Biochemist: The target is the lysine N-acyltransferase MbtK from Streptomycetaceae: MSPSSLSPRASTLAEAETVRLTPRHLRAGPTGPLAEAARWGAVALSAGRFSLHEIHPKRDVPLLHAWMNDPSIAHWWDLAGDEDVVRRHLATRALRAPGGCYLGCVDDEPISYWELYRADLDELARVYPARPHDVGIHLLVGPPAWRGRGIGSLLLRAVTELVLRAAPDTARVVAEPDVRNTISIAAFERAGFERVATLELPDKAAALMMRHRVPSEAGARP

The starting binder is a nanobody: EVQLVESGGGLVQPGGSLRLSCAASGFTVSNYRMAWFRQAPGKEREFVAESLPDDIIIYGASVVGRFTMSRDDSKNTVYLQMNSLRAEDTAVYYCAASDLSSYVRGPDYWGQGTLVTVSS

Co-folded model of the target and the binder:
């Protein structure tokens, strides 16, 4: 519960001063479609049926803790440690304005962790030309057996389609992988994201990856 | 000019099956996002399934595991195989199509609908 957060979430019934943008930004608690991603249904993939599931901390923190302490995940996520590290992370994300954290499952087997959020209402919006209803995505593929076979890009395509269906006002989906994470950048590109800028963030230089709802919007000409 | 014609609706018992068809003319289904929606009496229209050009198929939560959508590009037709039907599946089922360039507004074309009644 950081009082210095500029994210509108906060919150709560308390309406932060920084959220005088629209009536929807003034509402407390989870609002909008990103908070309901477990209800978005499923995507049929070659690997099986993929869907997003609610995180139940008692059930799921041990699994997430194991994933966050995998060195290849910890390198980028920096959430290694005891279970309280993951528990605090989840609690902090729950305080952000419209969004949620989810397990991504194939045939009900958890294989991924997802963070969905309104990027236009997040601190990220201070460093790129955000548009209303931009949605941000963070992901990891947990089990080693599921990594390195193009699964990440397939899941990114699946989740991006779910977002665009569930959030009809959203024209763009964004992500900001570390510029050194060339594997992640390539996975975003294979999922139809374009690298549109480099962002200087406090903790990294990030590639701004962007997917538009209309596939040729960036290339369209009169 | 553009037409979507649904067929295959009818009366079926709980636990039964139906296959809906949507024949398209005036455009090529393989270039469009083809979708099924349904509307029960007194309720808002509900998303059922959508087939994207790249063989990605999205299902609504209420039908996952029971309904299967498919396309036959040679017949310019999409299908909805409905299994394990329940009373709550009673609705008018609509075929819809979205041109990628106008997807932001939702479906551009709608069929007339076909009624599915699950035994009551």

Where does it sit, numbering each chain sequentially?

Structural biologist: Its CDR2 pairs with a target strand at Ala42 and Ala44 and meets a helix bearing Arg157, Glu161 and Arg165. CDR3 lies by target Arg213. All structures and outcomes here come from computation, not measurement.

Biochemist: Binder Ser101 grazes target Val214. Does aspartate in its place make the nanobody stickier?

Structural biologist: No, it is predicted to be far less sticky. No reliable pose emerges to explain why.

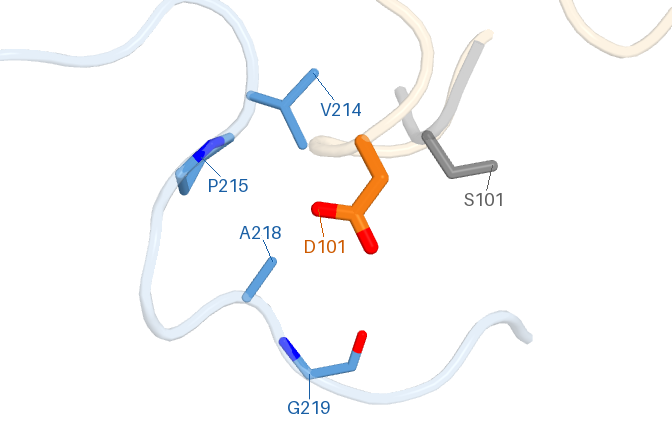
Aspartate (orange) in place of Ser101 (gray), with target Val214, Pro215, Ala218 and Gly219 (blue). Throughout, dashed lines are the polar contacts of just the one model drawn; some don't hold up in repeat predictions, and the text doesn't count them.

Biochemist: Take glycine in place of Asp55 and glutamate in place of both Asp99 and Val104. Asp55 brushes target Ala44, and Val104 target Pro168 and Arg213. Is binding stronger?

Structural biologist: No, predicted binding about matches the reference, our best design so far, which remains the original. Glu104 rests against target Arg213 and Val214, perhaps offsetting lost packing between binder Glu50 and target Arg165.

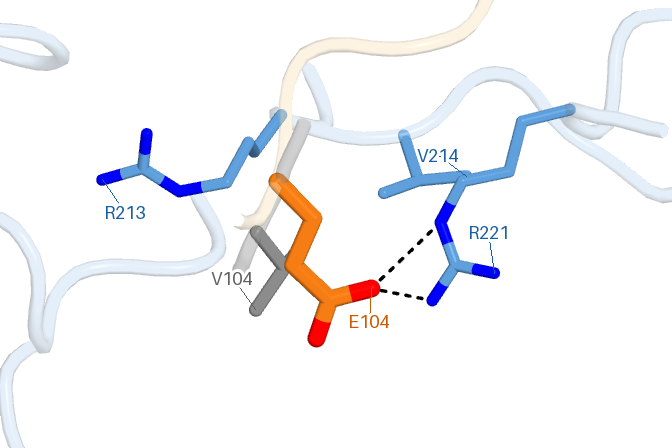
Glutamate in place of Val104, with target Arg213, Val214 and Arg221.

Biochemist: Consider lysine in place of Arg33, tyrosine in place of Glu50 and Ile56, and aspartate in place of Tyr59. The originals contact target Glu161, Arg165, Arg157 and Ala42, respectively. How does this mutant stack up?

Structural biologist: Far behind in predicted binding, with no dependable pose. Disturbing the salt bridges of Arg33 and Glu50 may contribute.

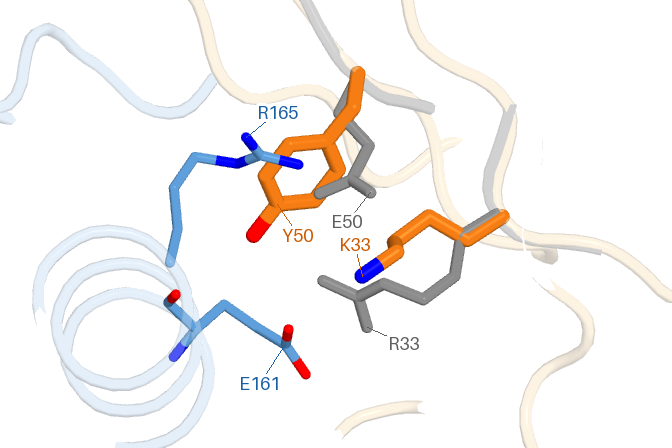
Tyrosine in place of Glu50 and lysine in place of Arg33, overlaid on the reference pose with target Glu161 and Arg165.

Biochemist: Now serine in place of Asp54, arginine in place of Leu100 and tryptophan in place of Tyr103. Asp54 forms a salt bridge with target Arg157, Leu100 skims target Val214 and Pro215, and Tyr103 meets target Arg213. Is binding preserved, improved or reduced?

Structural biologist: Greatly reduced, in the prediction. The pose is uncertain, and no single substitution can be blamed.

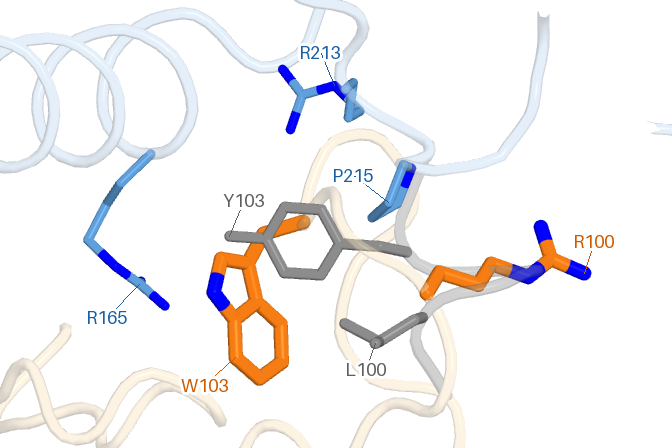
Tryptophan in place of Tyr103 and arginine in place of Leu100, overlaid on the reference pose with target Arg165, Arg213 and Pro215.

Biochemist: What about leucine in place of Ile56, arginine in place of Asp99 and glycine in place of Leu100? Ile56 leans on target Arg157, while Asp99 has no steady partner. Stickier?

Structural biologist: Yes, predicted to be far stickier, and this becomes the reference. The pose shifts: Leu56 adds hydrophobic contact with target Val43, and binder Tyr103 and Asp108 reach target Arg165 and Glu217, respectively. Arg99 and Gly100 hardly touch the target, though glycine's flexibility may help CDR3 settle.

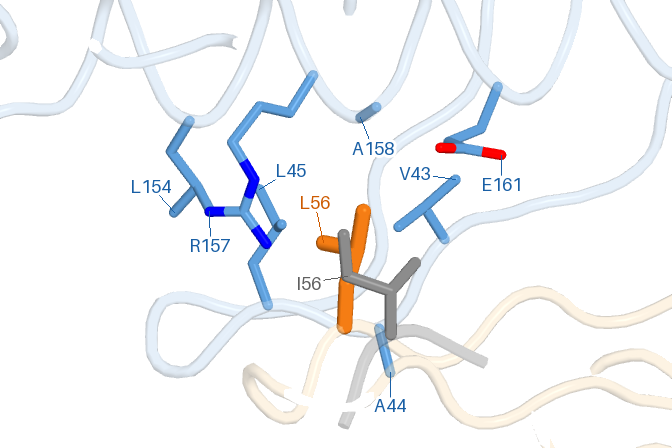
Leucine in place of Ile56, with target residues including Val43 and Arg157.

Biochemist: Next come threonine in place of Ile57 and Arg99, aspartate in place of Ser102 and asparagine in place of Gly106. Ile57 and Gly106 make backbone hydrogen bonds to target Ala44 and Ser216; the other two lie by target Pro215. Does stronger binding result?

Structural biologist: Yes, computed binding strengthens, making this the reference. Both bonds persist, Thr99 meets target Glu217, and binder Arg105 reaches target Pro168, while Asp102 makes only glancing contact. The added packing may help.

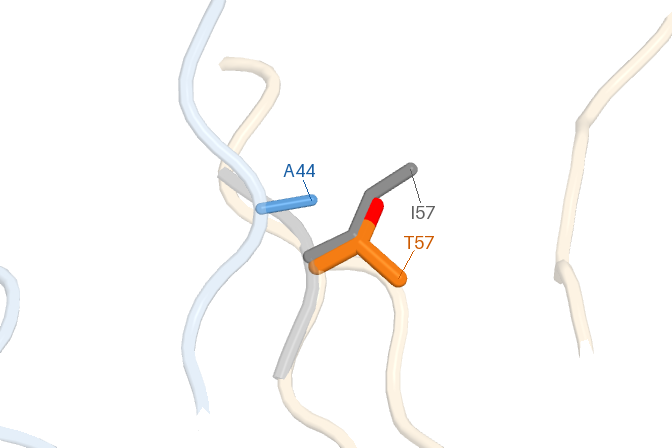
Threonine in place of Ile57, with target Ala44.

Biochemist: Take asparagine in place of Thr57, phenylalanine in place of Tyr59 and glycine in place of Asn106. The originals make backbone hydrogen bonds to target Ala44, Ala42 and Ser216. How does this compare?

Structural biologist: It falls behind in predicted binding. The strand pairing survives, but the bond to target Ser216 and the packing against target Pro168 disappear, possibly loosening CDR3.

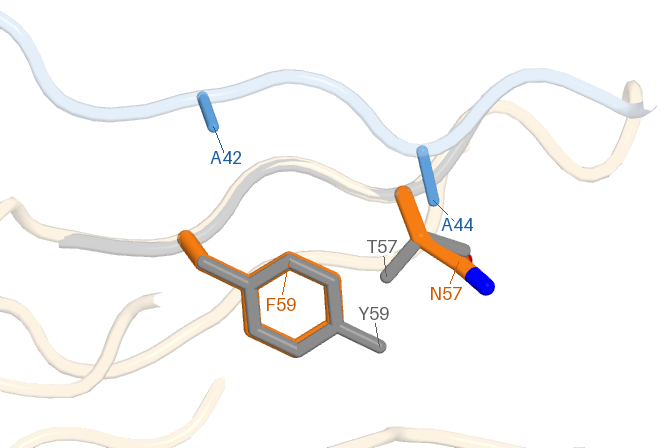
Phenylalanine in place of Tyr59 and asparagine in place of Thr57, with target Ala42 and Ala44.

Biochemist: With only leucine in place of Tyr59, opposite target Ala42, is binding preserved, improved or reduced?

Structural biologist: Reduced, as modelled. The backbone bond stays, but binder Glu50 loses its salt bridge to target Arg165 and CDR3 loses hydrogen bonds, suggesting an indirect effect.

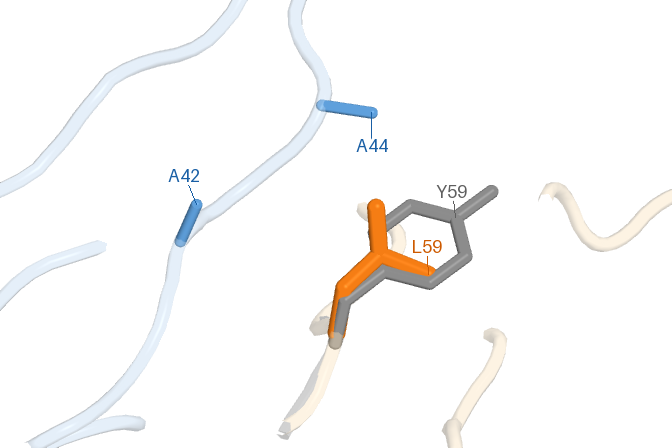
Leucine in place of Tyr59, with target Ala42 and Ala44.

Biochemist: In this reference, binder Asp55 forms a salt bridge with target Arg157. Does tyrosine in its place make the binder stickier?

Structural biologist: No, less sticky by prediction. Tyrosine finds no lasting contact, so losing the charge pair probably matters.

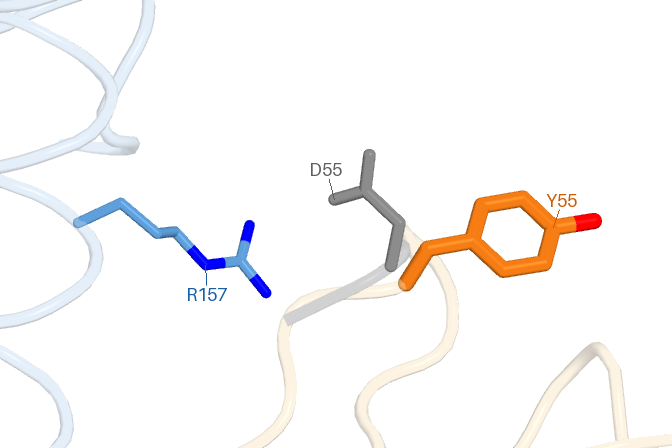
Tyrosine in place of Asp55, with target Arg157.

Biochemist: Does valine in place of Tyr59, the partner of target Ala42, bring stronger binding?

Structural biologist: No, predicted binding weakens. The backbone bond remains and binder Ile58 gains contact with target Leu162, so the contacts don't explain it.

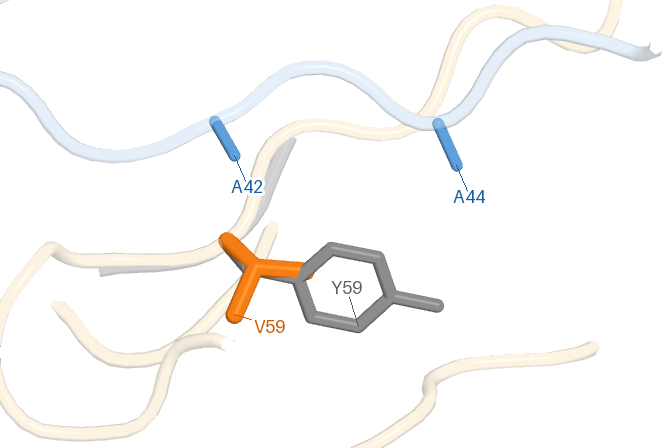
Valine in place of Tyr59, with target Ala42 and Ala44.

Biochemist: Binder Ser101 now hydrogen-bonds to the backbone of target Val214. How does aspartate in its place stack up here?

Structural biologist: Ahead in predicted binding, and it becomes the reference. Asp101 keeps those bonds, adding a salt bridge to target Arg211 and a backbone hydrogen bond to target Arg213. Binder Asp102 also engages target Pro215 and Ser216. The same substitution hurts the starting design badly; presumably the intervening changes position the loop so the carboxylate can reach its partner.

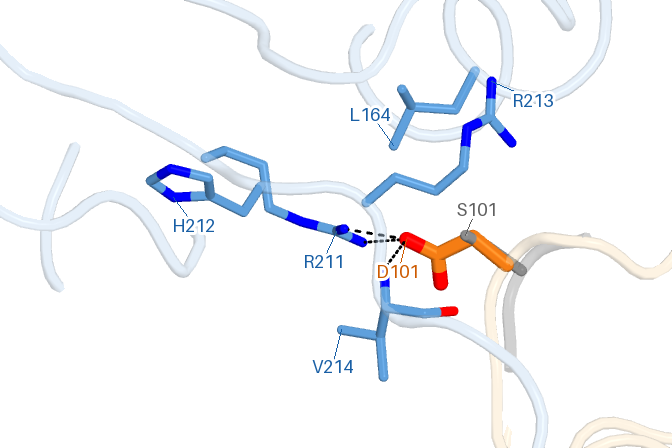
Aspartate in place of Ser101, with target residues including Arg211, Arg213 and Val214.

Biochemist: Binder Gly100 lightly touches target Val214 through Ser216. Does tyrosine in its place preserve, improve or reduce binding?

Structural biologist: It reduces predicted binding. The ring reaches target Ala220, but hydrogen bonds to target Ser216 and Glu217 vanish. Its bulk may displace the loop.

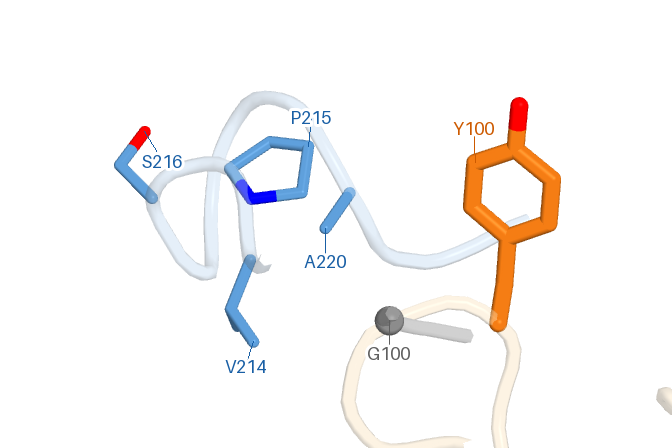
Tyrosine in place of Gly100, with target Val214, Pro215, Ser216 and Ala220.

Biochemist: Consider asparagine in place of Leu52, isoleucine in place of Thr57 and arginine in place of Thr99. The originals contact target Glu161, Ala44 and Glu217, respectively. Is this mutant stickier?

Structural biologist: No, it is expected to be less sticky. Ile57 keeps the strand pairing, but Arg99 loses the hydrogen bond to target Glu217 and packing around target Glu161 thins. Either loss could contribute.

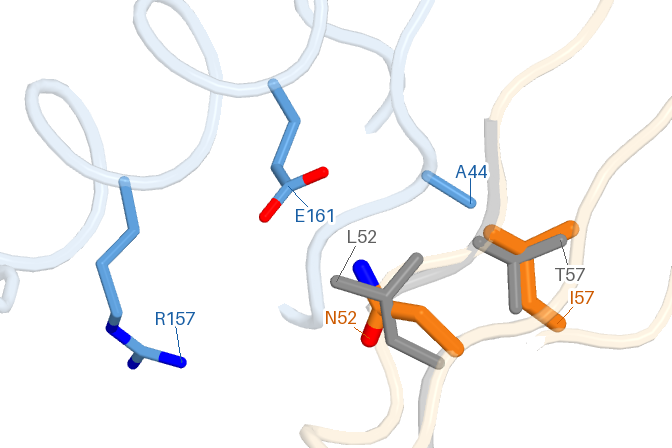
Isoleucine in place of Thr57 and asparagine in place of Leu52, with target Ala44, Arg157 and Glu161.

Biochemist: Now isoleucine in place of Thr57, glutamate in place of Thr99, serine in place of Asp101 and glycine in place of Asp102. Their current target partners include Ala44, Glu217, Arg211 and Ser216, respectively. Stronger binding?

Structural biologist: No, computed binding weakens. The pose shifts, and although Ser101 meets target Pro215, the salt bridge to target Arg211 and several CDR3 hydrogen bonds go, which likely explains the drop.

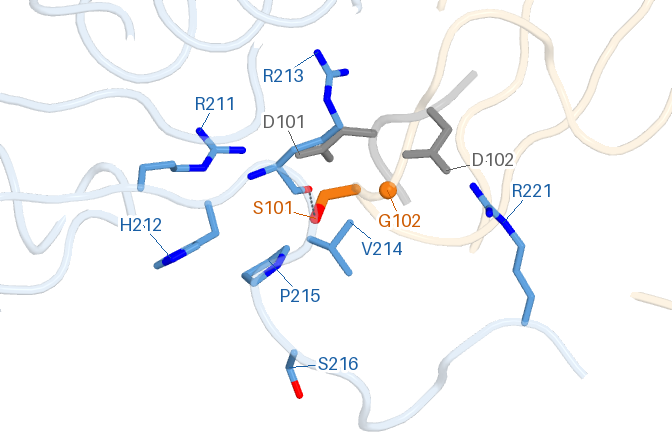
Serine in place of Asp101 and glycine in place of Asp102, with target Arg211 through Ser216.

Biochemist: Take leucine in place of Tyr59, phenylalanine in place of Asp101 and alanine in place of Arg105. The first two engage target Ala42 and Arg211; Arg105 lies against target Pro168 and pairs with target Asp169. Where does this mutant stand?

Structural biologist: Far behind in predicted binding. Leu59 keeps its backbone bond and Phe101 covers target Arg213 through Pro215, but the salt bridges to target Arg211 and Asp169 are gone. Nonpolar packing apparently cannot make up for the combined changes.

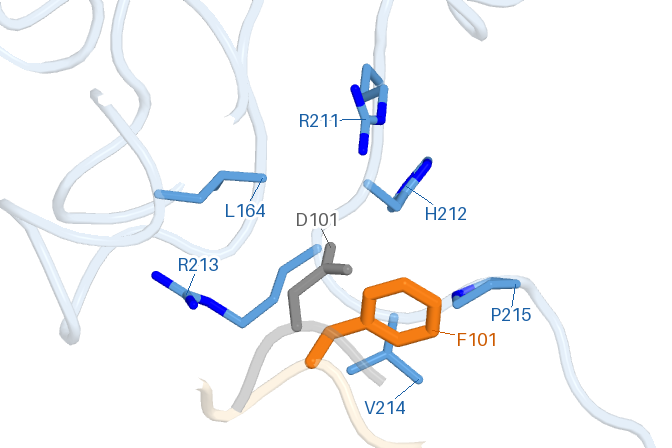
Phenylalanine in place of Asp101, with target Leu164 and Arg211 through Pro215.

Biochemist: And serine in place of Tyr59, isoleucine in place of Val104 and glutamate in place of Tyr109? The originals touch target Ala42, Arg165 and, faintly, Glu217. Is binding preserved, improved or reduced?

Structural biologist: Sharply reduced, the prediction says. Ser59 keeps the backbone bond and Glu109 gains a salt bridge to target Arg221, but Ile104 disengages. Lost packing at target Glu161 and Arg165, plus the broken bridge to target Asp169, probably outweighs the gain.

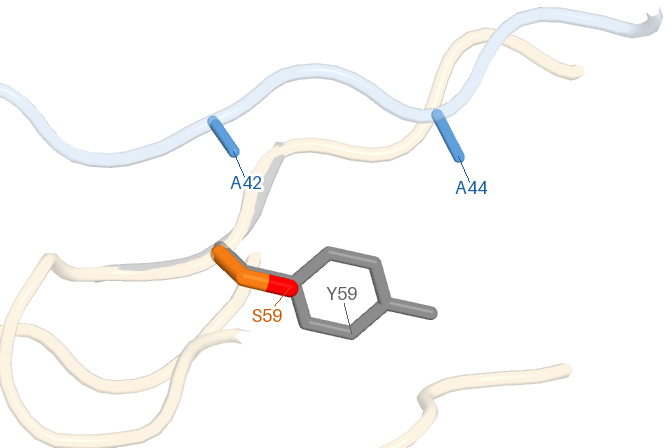
Serine in place of Tyr59, with target Ala42 and Ala44.

Biochemist: Which design is best overall?

Structural biologist: The one carrying Leu56, Thr57, Thr99, Gly100, Asp101, Asp102 and Asn106. It has a confidently modelled interface and is predicted to bind far better than the start: EVQLVESGGGLVQPGGSLRLSCAASGFTVSNYRMAWFRQAPGKEREFVAESLPDDLTIYGASVVGRFTMSRDDSKNTVYLQMNSLRAEDTAVYYCAASTGDDYVRNPDYWGQGTLVTVSS

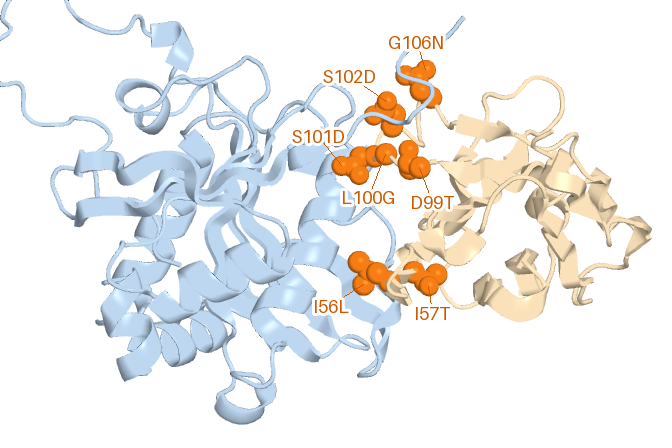
The final complex, with the target pale blue, the binder pale orange and the substituted side chains as orange spheres.

Biochemist: So what does this target want from a binder?

Structural biologist: The predictions favor backbone pairing from binder positions 57 and 59 to target Ala44 and Ala42, aliphatic side chains at 52, 56 and 58 against the target's strand and helix, and aspartates at 54 and 55 near target Arg157. In CDR3, they favor a suitably positioned Asp101 facing target Arg211, Tyr103 and Val104 against target Arg165, Arg105 by target Asp169, and polar residues hydrogen-bonding along target Val214 through Ala218.

Single substitutions support only binder Asp55, Tyr59, Gly100 and Asp101; the rest is inferred from contacts and grouped changes. The predictions argue against aliphatic replacements for Tyr59, a bulky ring at binder position 100, and trading salt bridges for uncharged side chains.